Researcher: The starting design is a helical minibinder against a bacterial ThiamineS protein.

Target: MCEQTKTTVRMFGCLHTYRREQGLEPKVEMTLPAAGCTALELARELELPLEKVEAVFINHLVYPLDHHVSPGDRVAFIPTGVPGPYRLLIGIASGKTQPQTPDSP

Starting design: SIEERIKALKEMADNLKDDVEYSDLSPKKKKKLIKKIKEDEKEFIKLIKEGKMKEMYEKLIKLLKEIKEELKDDEDVVALLDMMIKSAEELIKQ

In silico complex, binder last:
């Protein structure tokens, strides 16, 4: 099925700013392998500052970075610094909420 | 904490201003919308310091809807704003 379908990638907020400051395209069309990749691998390929990437939209739904991206997907990277409501939504991929601080001896 | 809420709000406002700056809106509309975001940010910080969180979220939802209407042709930004609006609506229920 699709193999030559382009995957589109854009960056929100400060990630867009970062790309412009590096002289890079802020919106990219890419050809992925037929098997796809993770959003994290895609962020690395695009040289995004990973410490500033919170999550990814894939076809307008929010996921953590370990989620799979297929050829033809519409991808948008979401920066850190979004208030707590945003982090509640990222919990779609089961339980990646912030850990409780333990009392360690 | 109040400091963490203000820091998060400022980061959110900065990201919103960046997304408006990179939009296809006219320069005049960009300046107007960015000014609105800056003004509302000051109001939100005031409400946070006063402990009026429900009122702050209600006004934030209004701002997000205004930005969504201005940028309604950009499906990706609309999806982001819808997610933010839904999250704020859920926080009001707390």
């Amino acid at each position: 099925m699709c193999e030559q379908t382009k995957t589109t990638v854009r960056m929100f907020g400060c990630l867009h700013t970062y790309r412009r400051e590096q002289g890079l395209e802020p919106k990219v069309e890419m050809t992925l392998p037929a098997a796809g990749c993770t959003a994290l691998e895609l962020a690395r390929e695009l040289e995004l500052p990973l410490e500033k990437v919170e999550a990814v939209f894939i076809n307008h739904l929010v996921y953590p970075l370990d989620h799979h991206v297929s050829p033809g997907d519409r991808v948008a990277f979401i920066p850190t610094g979004v208030p707590g409501p945003y982090r509640l939504l990222i919990g779609i991929a089961s339980g990646k909420t912030q850990p409780q601080t333990p009392d360690s001896p | 904490s109040i400091e963490e809420r203000i820091k998060a709000l400022k980061e959110m406002a900065d990201n919103l201003k960046d997304d408006v700056e990179y939009s296809d809106l006219s320069p005049k509309k960009k300046k107007k919308l960015i000014k609105k975001i800056k003004e509302d940010e000051k109001e939100f910080i005031k409400l946070i310091k006063e402990g009026k969180m429900k009122e702050m979220y209600e006004k934030l939802i209004k701002l997000l809807k205004e930005i969504k209407e201005e940028l309604k042709d950009d499906e990706d930004v609309v999806a982001l704003l819808d997610m933010m609006i839904k999250s704020a609506e859920e926080l009001i229920k707390q």

How does it sit?

Modeller: Binder helix 1 runs along the target's G13–R20 stretch and its G81–P83 loop. On helix 4, binder D76 forms salt bridges with target R10 and R74, while L80 and M83 cover a hydrophobic patch around target F12, F57 and V62. All structures and outcomes here are computed predictions, with no binding measurements behind them.

Researcher: What does D76E+V77I+L80F do to the binder?

Modeller: It is expected to reduce affinity. I77 and F80 add contact with target F12 and I78, respectively. E76 keeps the salt bridges but loses its hydrogen bond to target H60 and its packing on F12 and R74, so the longer acid may fit less neatly.

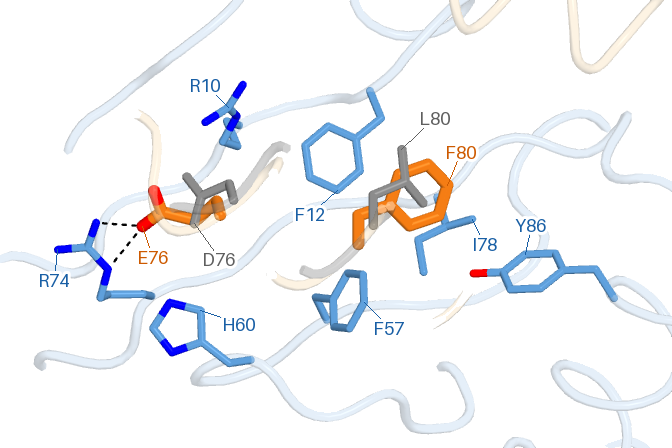
D76E and L80F near target R10, F12, F57 and R74, with old side chains gray, new ones orange and target residues blue. These views use one predicted model apiece and draw its polar contacts as dashes; a bond that most other predictions lack is treated as absent in the text.

Researcher: And D74N+D76F?

Modeller: The calculation strongly disfavors it and finds no reliable binding mode. Both aspartates paired with target R10, and D76 also with R74. Removing their charges probably leaves those arginines without partners.

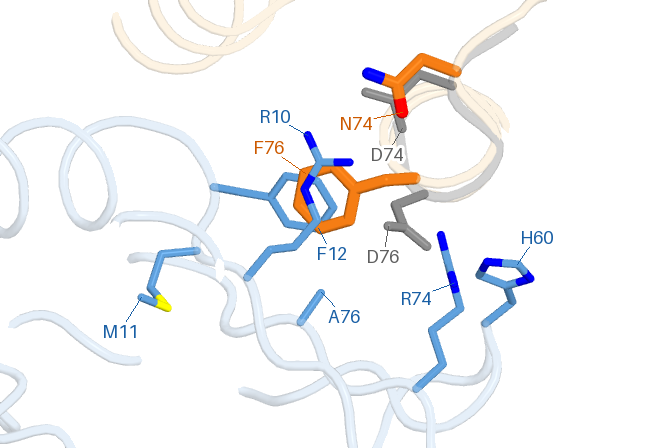
D74N and D76F, overlaid on the parent pose, by target R10, H60 and R74.

Researcher: How about D19Y+Y22D+D76V?

Modeller: It underperforms badly in silico, with no dependable pose. Binder D19 hydrogen-bonded to the target G13 backbone, Y22 lay against the target's H16, T17 and R20, and D76 supplied salt bridges. With both helices altered, no single cause stands out.

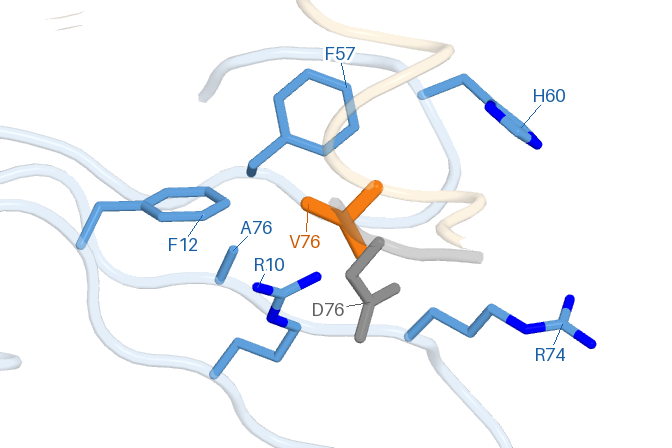
D76V beside target R10, F12, H60 and R74.

Researcher: What happens with D19E+M83I?

Modeller: That pair is disfavored by the calculation. E19 gains a salt bridge to target R10, but I83 misses target V62 and Y86, and the binder shifts. A shorter, branched side chain may cover this patch less well than methionine.

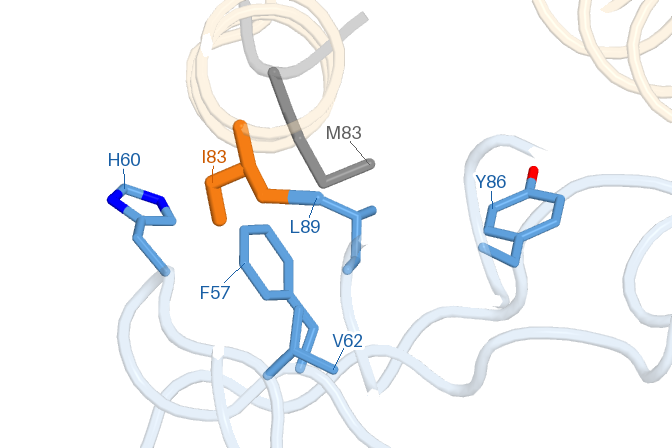
M83I among target F57, V62, Y86 and L89.

Researcher: What about E11R+E75Q?

Modeller: Predicted affinity is essentially unchanged. R11 rests on target G81 as the glutamate did, while Q75 only grazes target H60. Neither original charge appears essential.

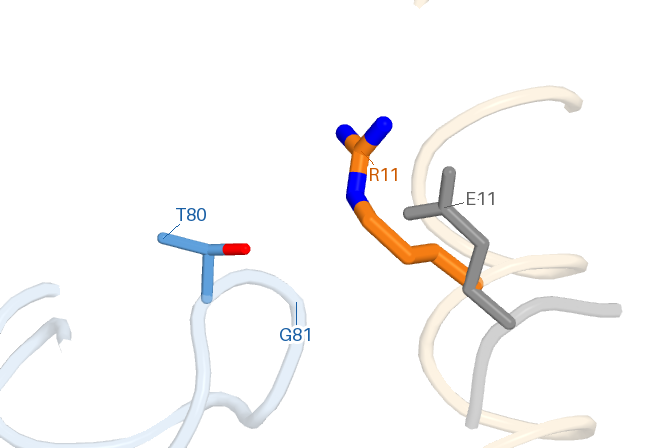
E11R next to target T80 and G81.

Researcher: And D18S+A88Y?

Modeller: It performs on a par with the parent sequence in silico, although the pose moves. S18 preserves the contact with target G13 and the hydrogen bond to T17, suggesting a small polar group suffices. Y88 merely brushes target prolines.

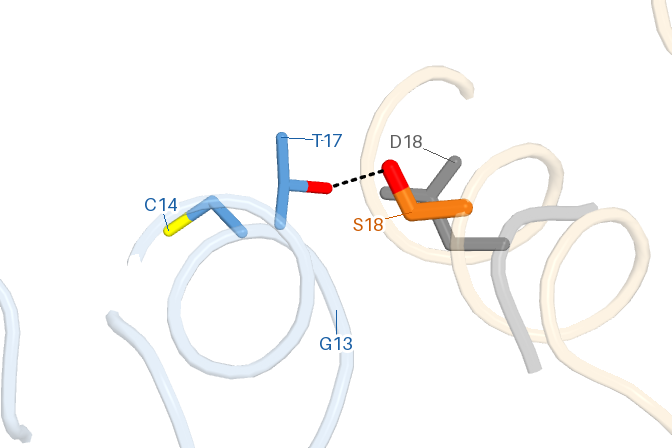
D18S facing target G13, C14 and T17.

Researcher: How does N15F+D18N+M83K fare?

Modeller: It is expected to reduce affinity sharply, and no convincing complex emerges. Phenylalanine cannot replace binder N15's hydrogen bond to the target C14 backbone, and lysine brings charge to the hydrophobic site of M83. Either could be responsible, and D18N may contribute.

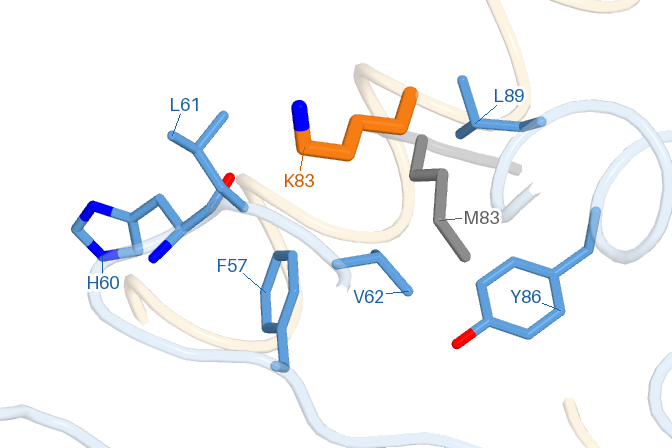
M83K near target F57, V62, Y86 and L89.

Researcher: And N15K+E75Q+M83I?

Modeller: This design is heavily disfavored by the calculation, with no trustworthy pose. E75Q and M83I each appeared in designs that still docked, which casts suspicion on N15K. Asparagine's compact amide may suit the target backbone at G13 and C14 better than a long lysine.

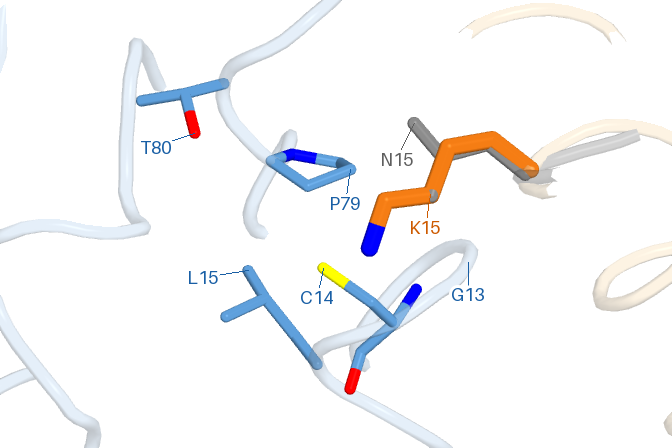
N15K, overlaid on the parent pose, near target G13, C14 and P79.

Researcher: What comes of E11V+V77W?

Modeller: It underperforms in silico. V11 scarcely reaches target G81. W77 now packs against target F12, but the binder moves and its D76 loses that same ring, so the bulky tryptophan may displace a useful contact.

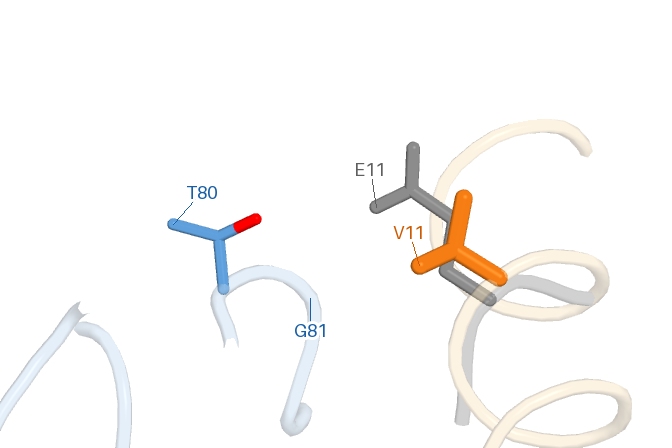
E11V by target T80 and G81.

Researcher: What about M84Q+E90V?

Modeller: It is expected to enhance affinity and becomes the parent sequence. Position 84 has no stable target contact either way, and V90 only skims target L88. The pose adjusts, bringing binder M83 onto target V82 and giving S87 a hydrogen bond to the target P83 backbone, though binder E75 leaves target H60. The benefit looks indirect, and the contacts do not reveal its source.

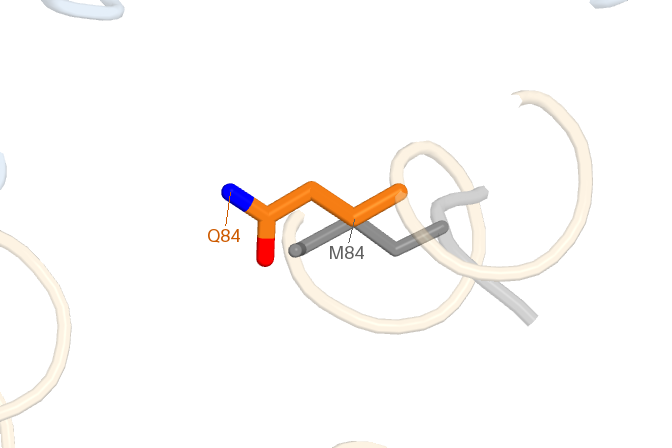
M84Q, with no target residue near enough to draw.

Researcher: On that background, what does E11I+L91K do?

Modeller: The calculation has no real preference. I11 gives up a hydrogen bond to target T80, and K91 leaves target G84 and P85. New contacts, including binder R5 on target P105, may compensate.

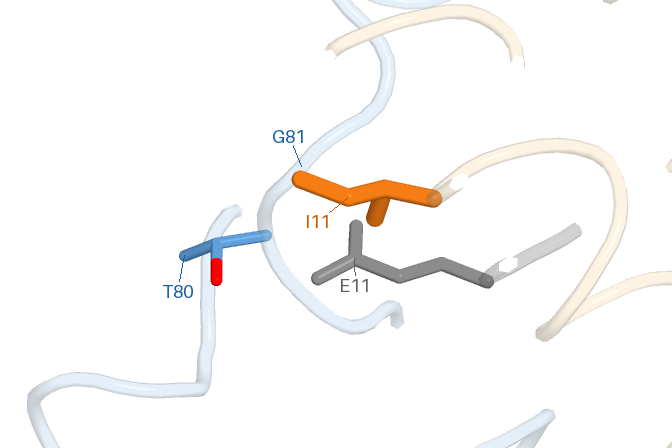
E11I alongside target T80 and G81.

Researcher: And L60Y+L80M?

Modeller: It underperforms by a wide margin in silico. Binder position 60 hardly met the target to begin with. M80 keeps target F12 but loses F57 and I78, and binder D76 also comes off F12. Leucine probably fills this hollow better, though Y60 could also disturb the binder's fold.

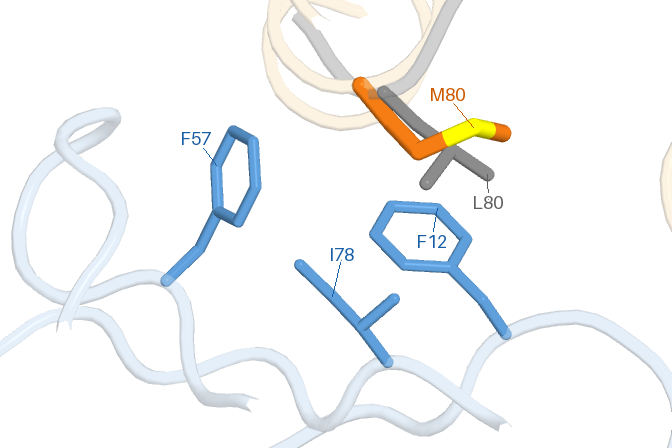
L80M against target F12, F57 and I78.

Researcher: What does Y22N+S87H give?

Modeller: The calculation favors it, so both substitutions join the parent sequence. N22 packs less widely than tyrosine but retains the hydrogen bond to target T17. H87 trades serine's backbone hydrogen bond for packing along target P83, G84 and P85, a surface that plausibly suits a flat ring. Binder D18 also gains a hydrogen bond to the target C14 backbone. Neither substitution can be credited alone.

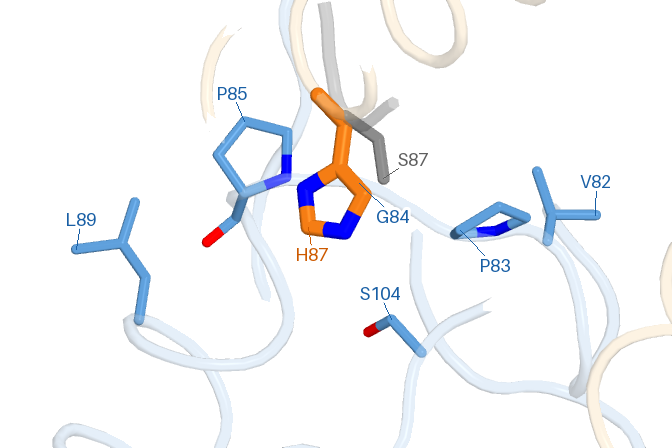
S87H beside target P83, G84 and P85.

Researcher: How about D18P+E75P+D76E?

Modeller: A large reduction in affinity is expected. P18 loses the hydrogen bonds to target C14 and T17, and E76 again loses the one to target H60. The pose shifts, taking binder E11 off target T80 and G81. Prolines at 18 and 75 may also distort their helices.

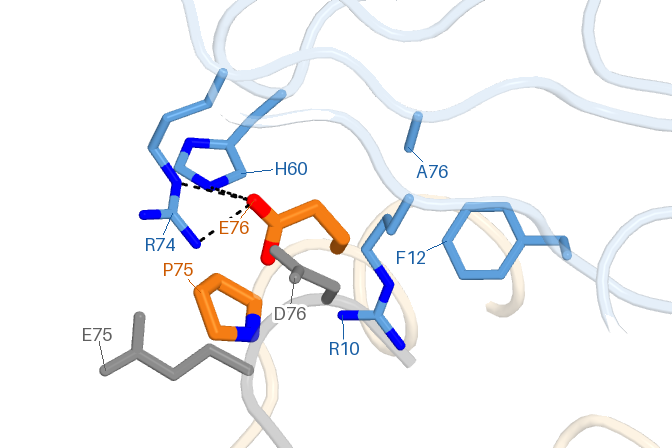
D76E and E75P near target R10, H60 and R74.

Researcher: And E11K+M12A?

Modeller: It roughly matches the parent sequence in silico. K11 keeps the hydrogen bond to target T80, and A12 still touches target P83, so methionine's length seems unnecessary there.

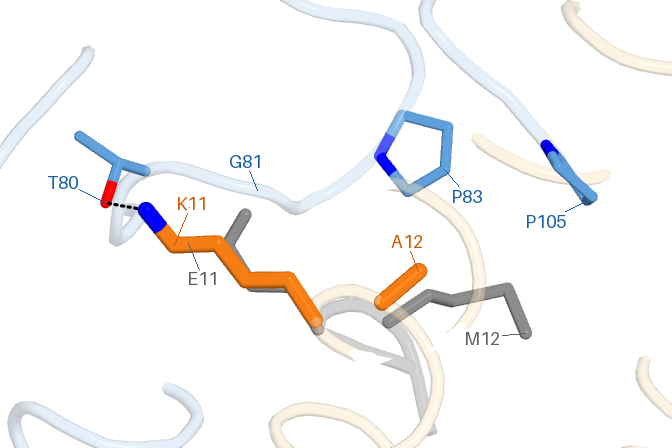
E11K and M12A by target T80, G81 and P83.

Researcher: What about E11K+D14Q+V77M?

Modeller: This design outperforms the parent sequence in silico and replaces it. K11 holds the same contacts with target T80 and G81, Q14 makes no lasting contact, and M77 lies on target F12 as valine did. Binder H87 gains a hydrogen bond to target S104. Since E11K appeared in a neutral design, the other substitutions may matter more, but the contacts explain little.

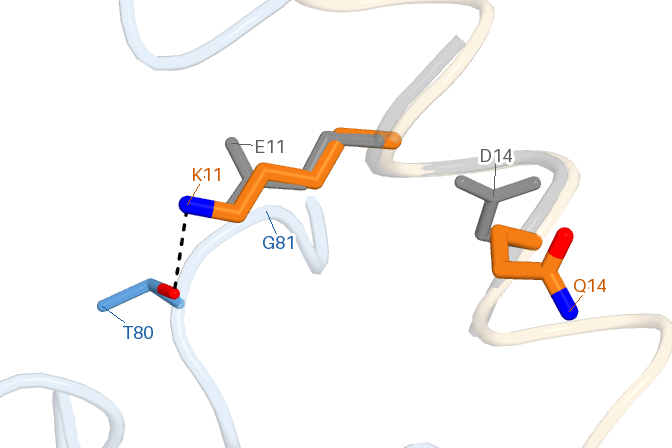
E11K and D14Q with target T80 and G81.

Researcher: And D18R+D74A?

Modeller: It is strongly disfavored by the calculation, which cannot place the binder with confidence. Arginine is probably too large for D18's position against target G13, C14 and T17, and alanine removes D74's salt bridge to target R10.

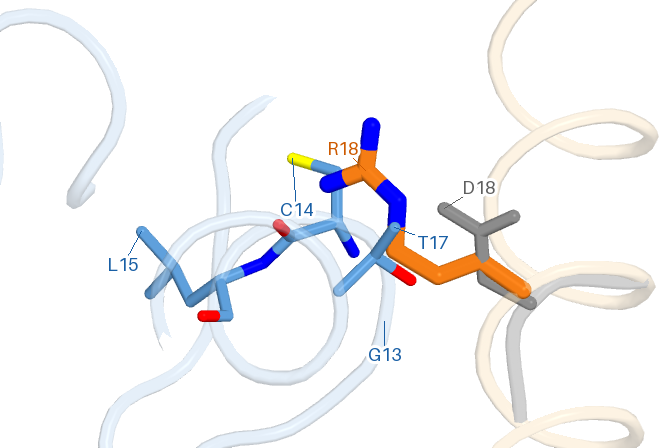
D18R, overlaid on the parent pose, near target G13, C14 and T17.

Researcher: Which design comes out best overall?

Modeller: The one carrying E11K+D14Q+Y22N+V77M+M84Q+S87H+E90V. It far outperforms the start in silico, with a confidently predicted interface. In that model binder Q84 reaches target V82 and P83, and helices 1 and 3 meet target P105.

Final design: SIEERIKALKKMAQNLKDDVENSDLSPKKKKKLIKKIKEDEKEFIKLIKEGKMKEMYEKLIKLLKEIKEELKDDEDMVALLDMQIKHAEVLIKQ

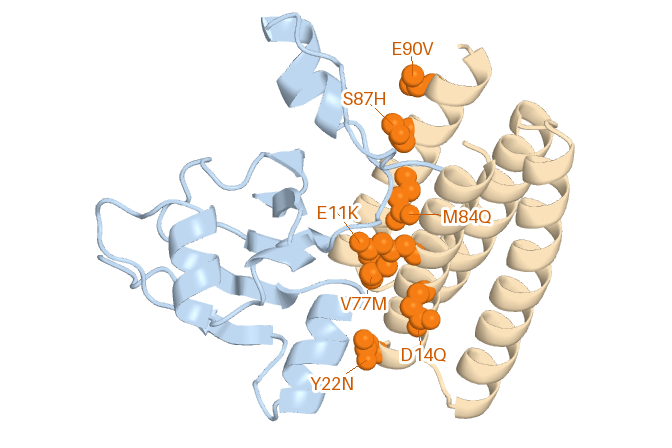
The final complex, with the target pale blue, the binder pale orange and side chains that differ from the start as orange spheres.

Researcher: So what does this target want from a binder?

Modeller: Substitutions came in groups, so preferences at single positions are inferences. The predictions favor aspartates at binder positions 74 and 76, facing the target's R10 and R74, with D76 also bonding to target H60. Beside them, they favor leucine at 80 and methionine at 83 over the target's F12, F57 and V62 patch.

On helix 1, they favor compact hydrogen-bonding side chains against target G13, C14 and T17: asparagine at 15, aspartate or serine at 18, and aspartate at 19. The best design adds N22 on that helix, M77 on target F12 and H87 along target P83 and G84. Binder position 11 accepts either charge.

The predictions argue against removing the acids at 74 and 76, lengthening D76, placing bulky residues at 15 or 18, putting charge or branching at 83, and introducing prolines into the interface helices.